Scientist: The target is a polyketide cyclase from unclassified Bacillota, possibly one domain of it: MKYICESWIDCDRDTVIKLYTDFSLYSRWQPNFASVERFAGEDFQPGFHGVLNFHGDNKVRMEMFVEENHLPDHISCVYQVADVWNRCIDNFEEVDGRTHWLMDVEFRFKEDMTVHGELFQQATQKGMDMFRDFVMESLESPR

The starting minibinder, 79 residues long, is: SRAREAFEKVMSALRRLYNSPKLSKKQKRVVRLFRRHVRRYFRRAGLSSSSSSSSSDESAESRLEALFGFAFYLLQFLA

This is the structural model for those sequences.
């Protein structure tokens, strides 16, 4: 299952990337983010292996691996929750002082989940919107 | 059983999401389709029977989390 999501953020690319690649800020925009466990490598660098923990109605333990880092242009990360594999390639382009963010998303399931592709894409887009809103909030009230 | 508890927790969360005033009509439809899939999966795994053996409950619980766990993460953004 593959799809693309896009967002425009009224912020320079370097600032967007700085905020996006900081685990200490994840609780500010990712619902129910609880902690990061670090097993190998440096944050957001190739060879990183960690776990992102989310404590909502359902506890989610998400493994994270960084495949490649070519920032400020793009970064490729793999996420796993049990048998579900997800790769997100984040692309960043600065145009007239604004950031164009394009996420190339791939999921691999052990069962056909393609009927739910629209739900997955809508949820991913909302997550990008929440990050954008967090960026804009941070610029108005730097803390 | 733990499998039954996990299913009831999931279905309660999905019911709250479906009833959220934040969802568009289209989003409610896709949430409803997902709820129906989870319910069918749980029923076919034999998790709804009160007289079932305990070994099938543990296997079905693991399969439920393995298949739907990532979806639960994503659905938090819609809530």
């Amino acid at each position: 299952m593959k799809y693309i999501c896009e967002s425009w953020i009224d912020c320079d690319r370097d600032t967007v990337i700085k905020l996006y690649t900081d685990f200490s800020l994840y609780s500010r925009w990712q619902p129910n983010f609880a902690s990061v466990e670090r097993f190998a490598g440096e944050d957001f660098q190739p060879g990183f292996h960690g776990v992102l923990n989310f404590h909502g109605d359902n506890k989610v333990r998400m493994e994270m691996f960084v495949e490649e880092n070519h920032l400020p242009d793009h970064i490729s990360c793999v996420y796993q929750v049990a048998d579900v594999w997800n790769r997100c390639i984040d692309n960043f382009e600065e145009v007239d002082g604004r950031t164009h963010w394009l996420m190339d998303v791939e999921f691999r399931f052990k069962e056909d989940m393609t009927v739910h592709g629209e739900l997955f894409q809508q949820a991913t887009q909302k997550g990008m919107d929440m990050f954008r809103d967090f960026v804009m909030e941070s610029l108005e009230s730097p803390r | 059983s733990r499998a039954r508890e996990a299913f009831e927790k999931v279905m309660s969360a999905l019911r709250r999401l479906y009833n959220s005033p934040k969802l568009s009509k289209k989003q409610k439809r896709v949430v409803r389709l997902f709820r129906r899939h989870v319910r069918r999966y749980f029923r076919r795994a034999g998790l709804s029977s009160s007289s079932s053996s305990s070994s099938s409950d543990e296997s079905a619980e693991s399969r439920l989390e393995a298949l739907f766990g990532f979806a639960f993460y994503l659905l938090q953004f819609l809530a």

What is the site like?

Colleague: The target offers nonpolar strand residues, including Met62, Val81, Val84 and Phe107, helical residues such as His116, Leu119 and Phe120, and loops carrying acidic Asp57, Asp83 and Glu111. The binder meets them mainly with its second and third helices. All structures here are modelled, and all effects on binding are calculated from them, not measured.

Scientist: What do K9N, Y41I and A66G do in the first round?

Colleague: They are predicted to improve binding greatly, and this becomes the current lead. In helix 1, Asn9 gives up the lysine's contacts with target Asp57. In helix 2, Ile41 rests against target Glu111, which the tyrosine only grazes. Gly66 removes a methyl beside target Val81 and Val84, perhaps letting helix 3 settle, since binder Ser62 gains a hydrogen bond to the backbone of target Asp83. No mutation can be credited alone.

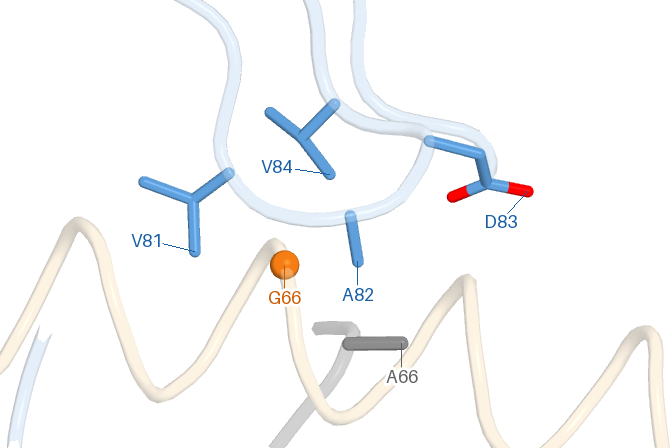
A66G beside target Val81 to Val84, with the old side chain gray, the new residue orange and target residues blue. These views use one predicted model apiece and draw its polar contacts as dashes; the text follows the consensus of the predictions, so the two can differ.

Scientist: How about adding F34Y, H37S and I41N, all in helix 2?

Colleague: Predicted affinity decreases sharply. Tyr34 brings a hydroxyl toward target Leu119 and Phe120 and loses target Met113, which Asn41 now touches. Ser37 loses the histidine's hydrogen bond to target His116, plausibly because it is too short.

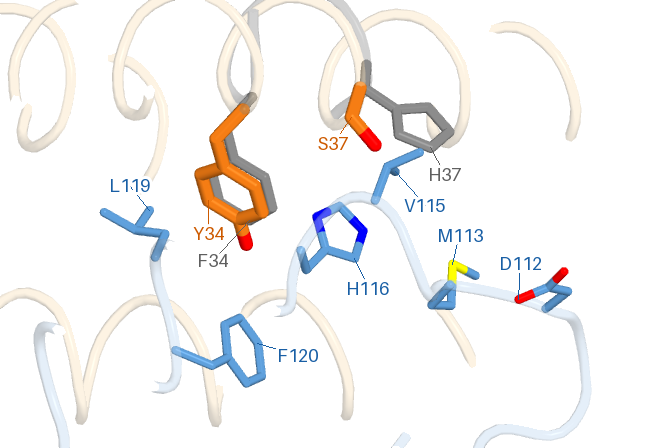
F34Y and H37S with target Met113, His116, Leu119 and Phe120.

Scientist: And L33V, F70Q and Y73W?

Colleague: The calculation disfavors them. The binder shifts, and Trp73 takes over the pocket around target Val81, Val84 and Phe107 that Phe70 fills in the lead. Gln70 instead hydrogen-bonds to target His116 and the Glu111 backbone, suggesting that an amide suits that pocket poorly. Val33 meets target Val115.

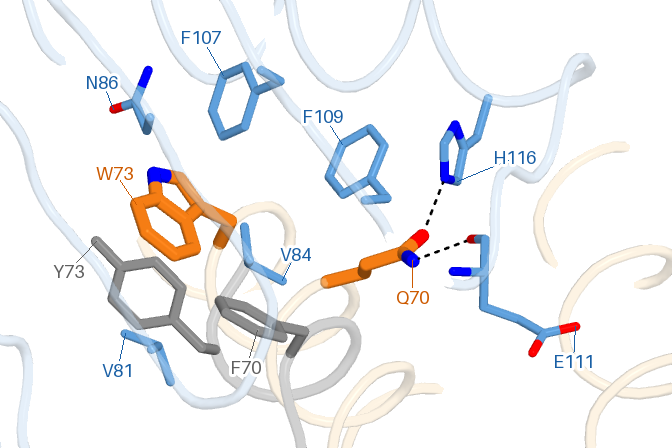
F70Q and Y73W, with the old binder laid onto the new pose, near target Val81, Phe107, Glu111 and His116.

Scientist: What happens with F34W, E65Y and A71Y?

Colleague: That set is predicted to be very harmful. Of the phenylalanine's four partners, Trp34 keeps only target Leu119, while Tyr71 takes up the others, Met113, His116 and Phe120. The two large rings may compete for space. Tyr65 leaves target Ala82 for a hydrogen bond to the target's Lys59 backbone.

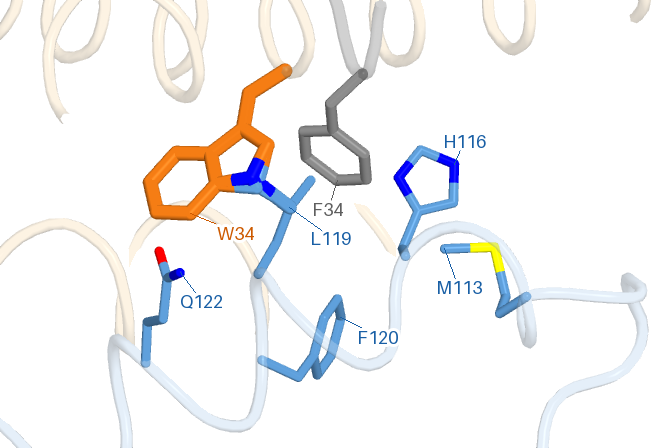
F34W with target Met113, His116, Leu119 and Phe120.

Scientist: What about E65M with F70Y?

Colleague: The pair is strongly disfavored by the calculation. Tyr70 gains a hydrogen bond to target Asn86 but loses target Tyr79 and Gln80, and Met65 lets go of target Ala82. One new bond may not repay the cost of burying a hydroxyl.

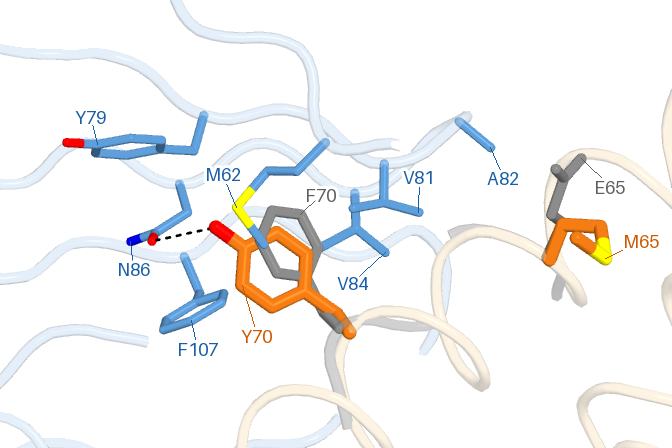
F70Y and E65M with target Tyr79, Val81, Ala82 and Asn86.

Scientist: How do V30M and F34L fare?

Colleague: Predicted affinity increases, so both join the current lead. The longer Met30 keeps the valine's contact with target Leu119 and also reaches target Glu118. Leu34 gives up target Met113 but still covers His116, Leu119 and Phe120 there. Helix 2 may fit more snugly, as binder Val31 now touches target Leu119 and binder Gln27 hydrogen-bonds to target Gln122.

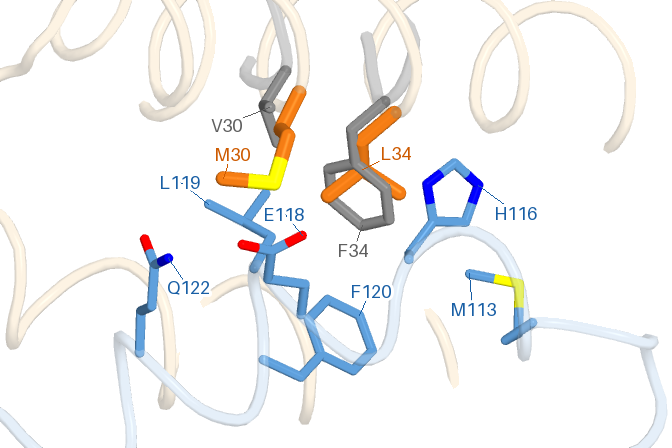
F34L and V30M with target His116, Glu118, Leu119 and Phe120.

Scientist: On that lead, what do R16Y, M30Y and G69E do?

Colleague: They are predicted to impair binding. Tyr16 forfeits the arginine's salt bridge to target Asp57 and finds no lasting partner. Glu69 puts a charge against nonpolar target Val81, where glycine takes little room. Either could be costly, while Tyr30 keeps the methionine's partners.

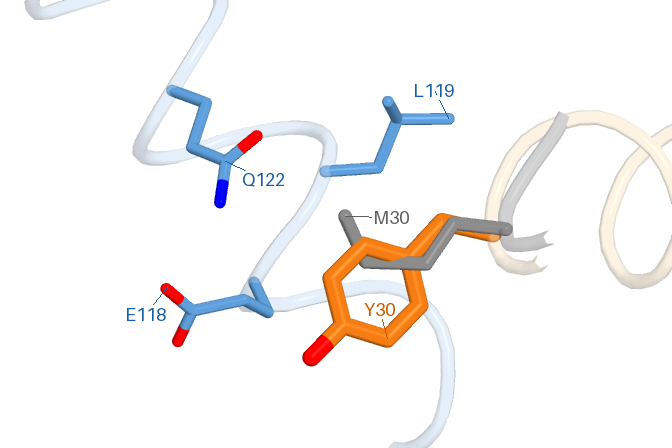
M30Y with target Glu118, Leu119 and Gln122.

Scientist: And Y73H with F77N, toward the end of helix 3?

Colleague: Together they are predicted to be harmless, with no real gain, so the lead stays. His73 still lies against target Phe54 and Met62, without the tyrosine's hydrogen bond to target Gln30. Asn77 loses target Pro31 and Gly127 but bonds to the target's Ala123 backbone, which may compensate.

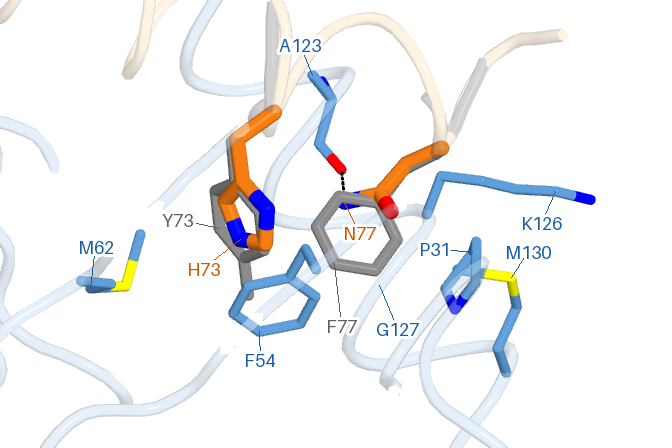
F77N and Y73H with target Pro31, Phe54, Met62 and Ala123.

Scientist: What comes of M30F, F70H and L75F?

Colleague: A large decrease in predicted affinity. His70 hydrogen-bonds to the backbones of target Val81 and Val84, yet loses target Met62, Gln80 and Asn86. Again, polar bonds seem a poor exchange for nonpolar packing here. Phe75 loses the leucine's hold on target Leu119, and Phe30 trades target Glu118 for Phe120.

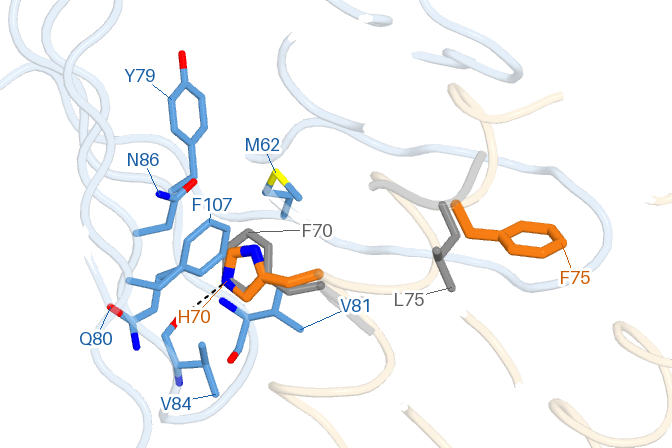
F70H and L75F with target Met62, Val81, Val84 and Phe107.

Scientist: What about M30R, Q76M and F77K?

Colleague: This round is predicted to be harmful. Arg30 adds a salt bridge to target Glu118, and Lys77 a hydrogen bond to target Gln30. However, Lys77 loses the ring's contact with target Pro31, and Met76 drops the glutamine's hydrogen bond to target Asn32. The new polar pairings apparently fail to offset the losses.

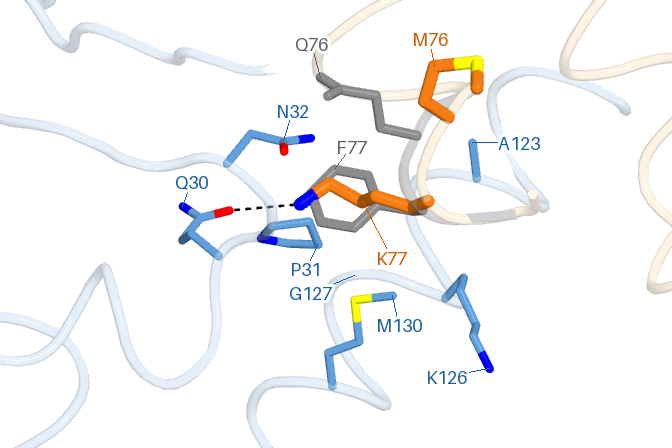
F77K and Q76M with target Gln30, Pro31, Asn32 and Lys126.

Scientist: And L33M, F70R and L78F?

Colleague: They are predicted to impair binding severely. Arg70 bonds to target Asn86 but loses target Tyr79 and Gln80, and its charge in a largely nonpolar pocket is the likeliest problem. Met33 only skims the target, while Phe78 extends its contact from target Ala123 to Gln122 and Lys126.

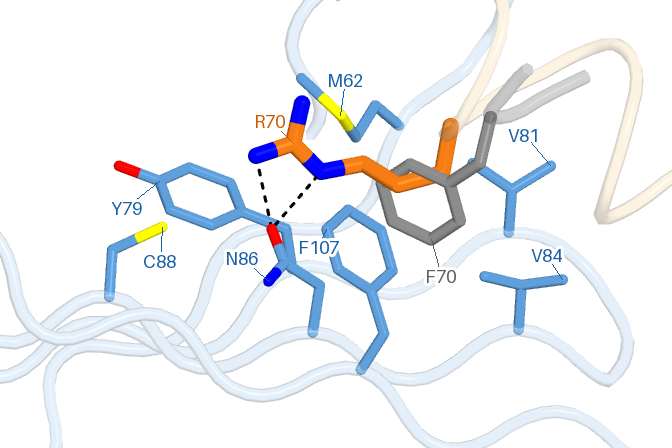
F70R with target Met62, Val84, Asn86 and Phe107.

Scientist: How does G69L do alongside F77N?

Colleague: Predicted affinity decreases. Leu69 presses on target Asn58, Val60 and Val81, which glycine hardly reaches, and Asn77 again bonds to target Ala123. Binder Ser62 and Glu65 lose target Asp83 and Ala82 respectively, so the added bulk may push helix 3 off that loop.

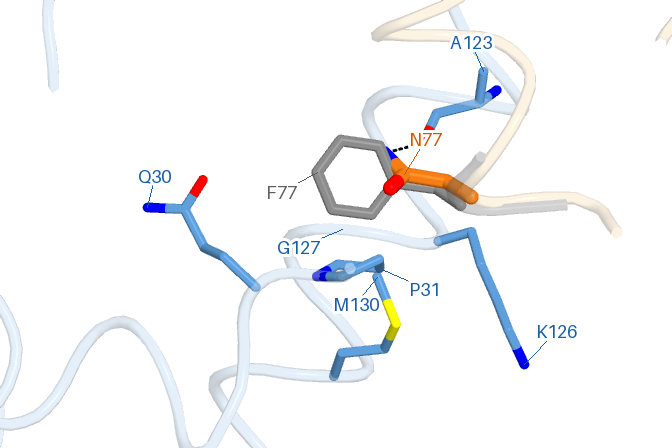
F77N with target Pro31, Ala123, Lys126 and Met130.

Scientist: What do I41M, Y73W and F77H give?

Colleague: The calculation disfavors this combination. All three keep the packing partners of the residues they replace, though Trp73 lacks the hydrogen bond to target Gln30. Elsewhere, binder Asn9 loses target Asn58 and binder Leu34 loses target Leu119. The contacts single out no cause.

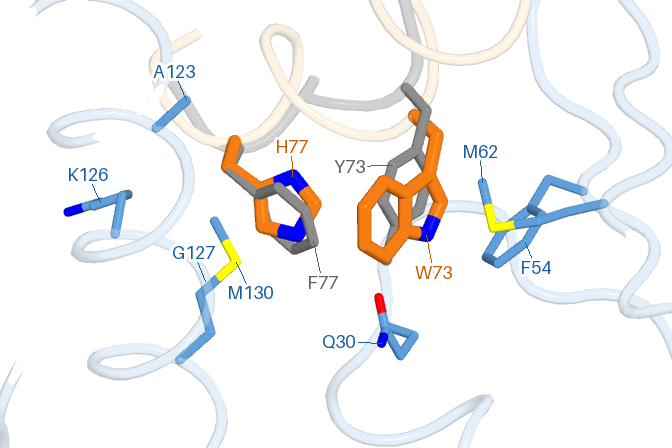
F77H and Y73W with target Gln30, Phe54, Met62 and Lys126.

Scientist: And S62Y paired with F77N?

Colleague: The pair is predicted to be harmful. Tyr62 lies against target Ala82 and Asp83 but sacrifices the serine's hydrogen bond to the Asp83 backbone. Asn77 bonds to target Ala123 as before. Since F77N is tolerated alongside Y73H, suspicion falls on Tyr62, though it is never tested alone.

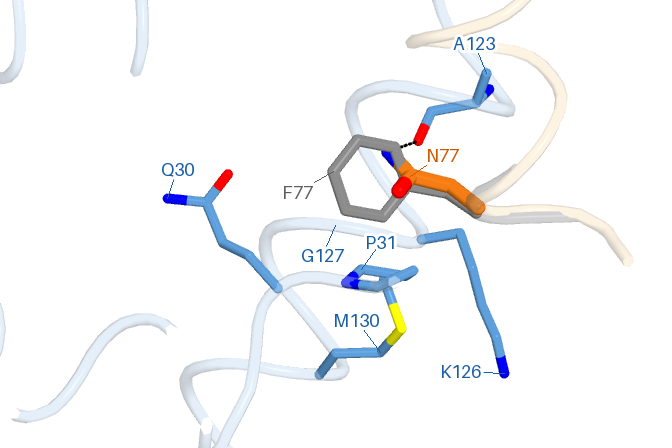
F77N with target Ala123, Lys126, Gly127 and Met130.

Scientist: What about M30Q, F70M and A71T?

Colleague: Predicted affinity is essentially unchanged, and the lead stays. Met70 touches fewer residues than phenylalanine but keeps target Val81, Val84 and Phe107 and adds Phe109, suggesting that the pocket accepts a flexible nonpolar chain. Gln30 hydrogen-bonds to target Glu118, and Thr71 meets target Phe120 more fully than alanine. Either could mask a cost.

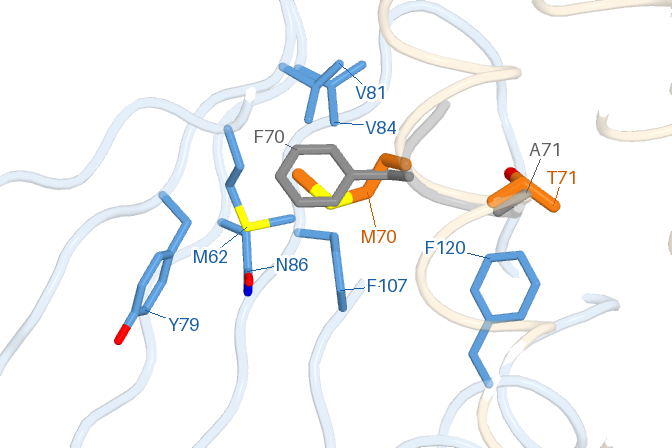
F70M and A71T with target Val81, Val84, Phe107 and Phe120.

Scientist: How do G69L and Y73H fare together?

Colleague: They are predicted to impair binding. His73 loses the bond to target Gln30, and Leu69 leans on target Val60 and Val81. The binder's Ser62 and Glu65 contacts disappear again, supporting the idea that position 69 has little room.

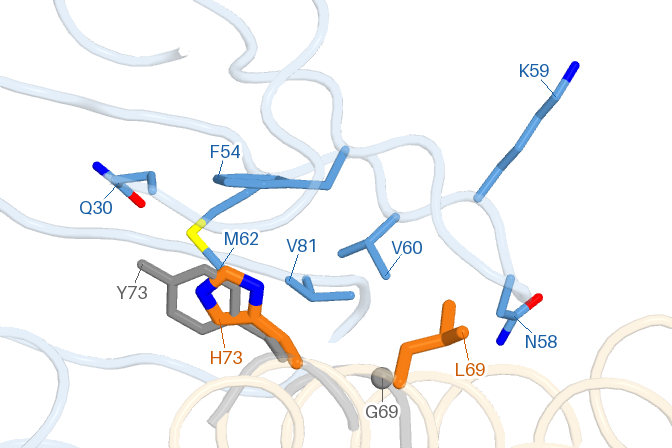
Y73H and G69L with target Gln30, Phe54, Val60 and Val81.

Scientist: Which design is best overall?

Colleague: The one carrying K9N, V30M, F34L, Y41I and A66G. It is predicted to bind far better than the start, and its interface is modelled with confidence. Its sequence is: SRAREAFENVMSALRRLYNSPKLSKKQKRMVRLLRRHVRRIFRRAGLSSSSSSSSSDESAESRLEGLFGFAFYLLQFLA

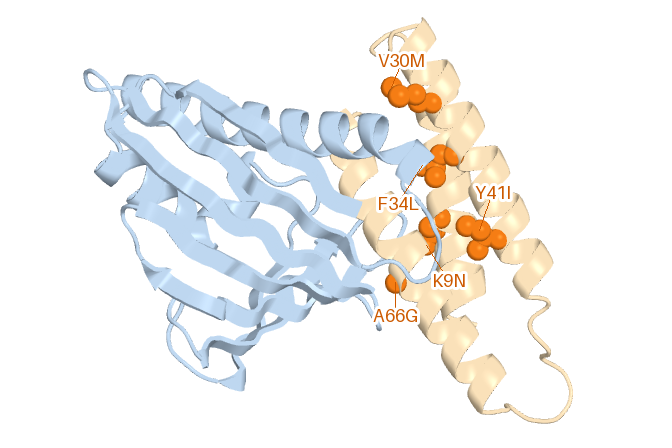
The whole final complex, with the target pale blue, the binder pale orange and side chains that differ from the start as orange spheres.

Scientist: So what does this target want from a binder?

Colleague: The predictions favor a nonpolar anchor at binder position 70, with phenylalanine retained and methionine tolerated in one combination. Binder Leu67, Tyr73, Leu74, Leu75 and Phe77 extend the packing, although His73 with Asn77 does about as well. Glycines at 66 and 69 appear to let helix 3 sit close. On helix 2, Met30, Leu34 and Ile41 are favored, the first two covering target Leu119.

Around that core, the favored design pairs binder Arg16 and Lys26 with target Asp57 and Glu118, and hydrogen-bonds binder Asn9, His37, Ser62 and Gln76 to target Asn58, His116, Asp83 and Asn32, respectively. Because mutations come in groups, each preference is an inference, but the predictions argue against polar or charged groups at binder position 70, tyrosine or tryptophan at 34, and added bulk at 62 or 69.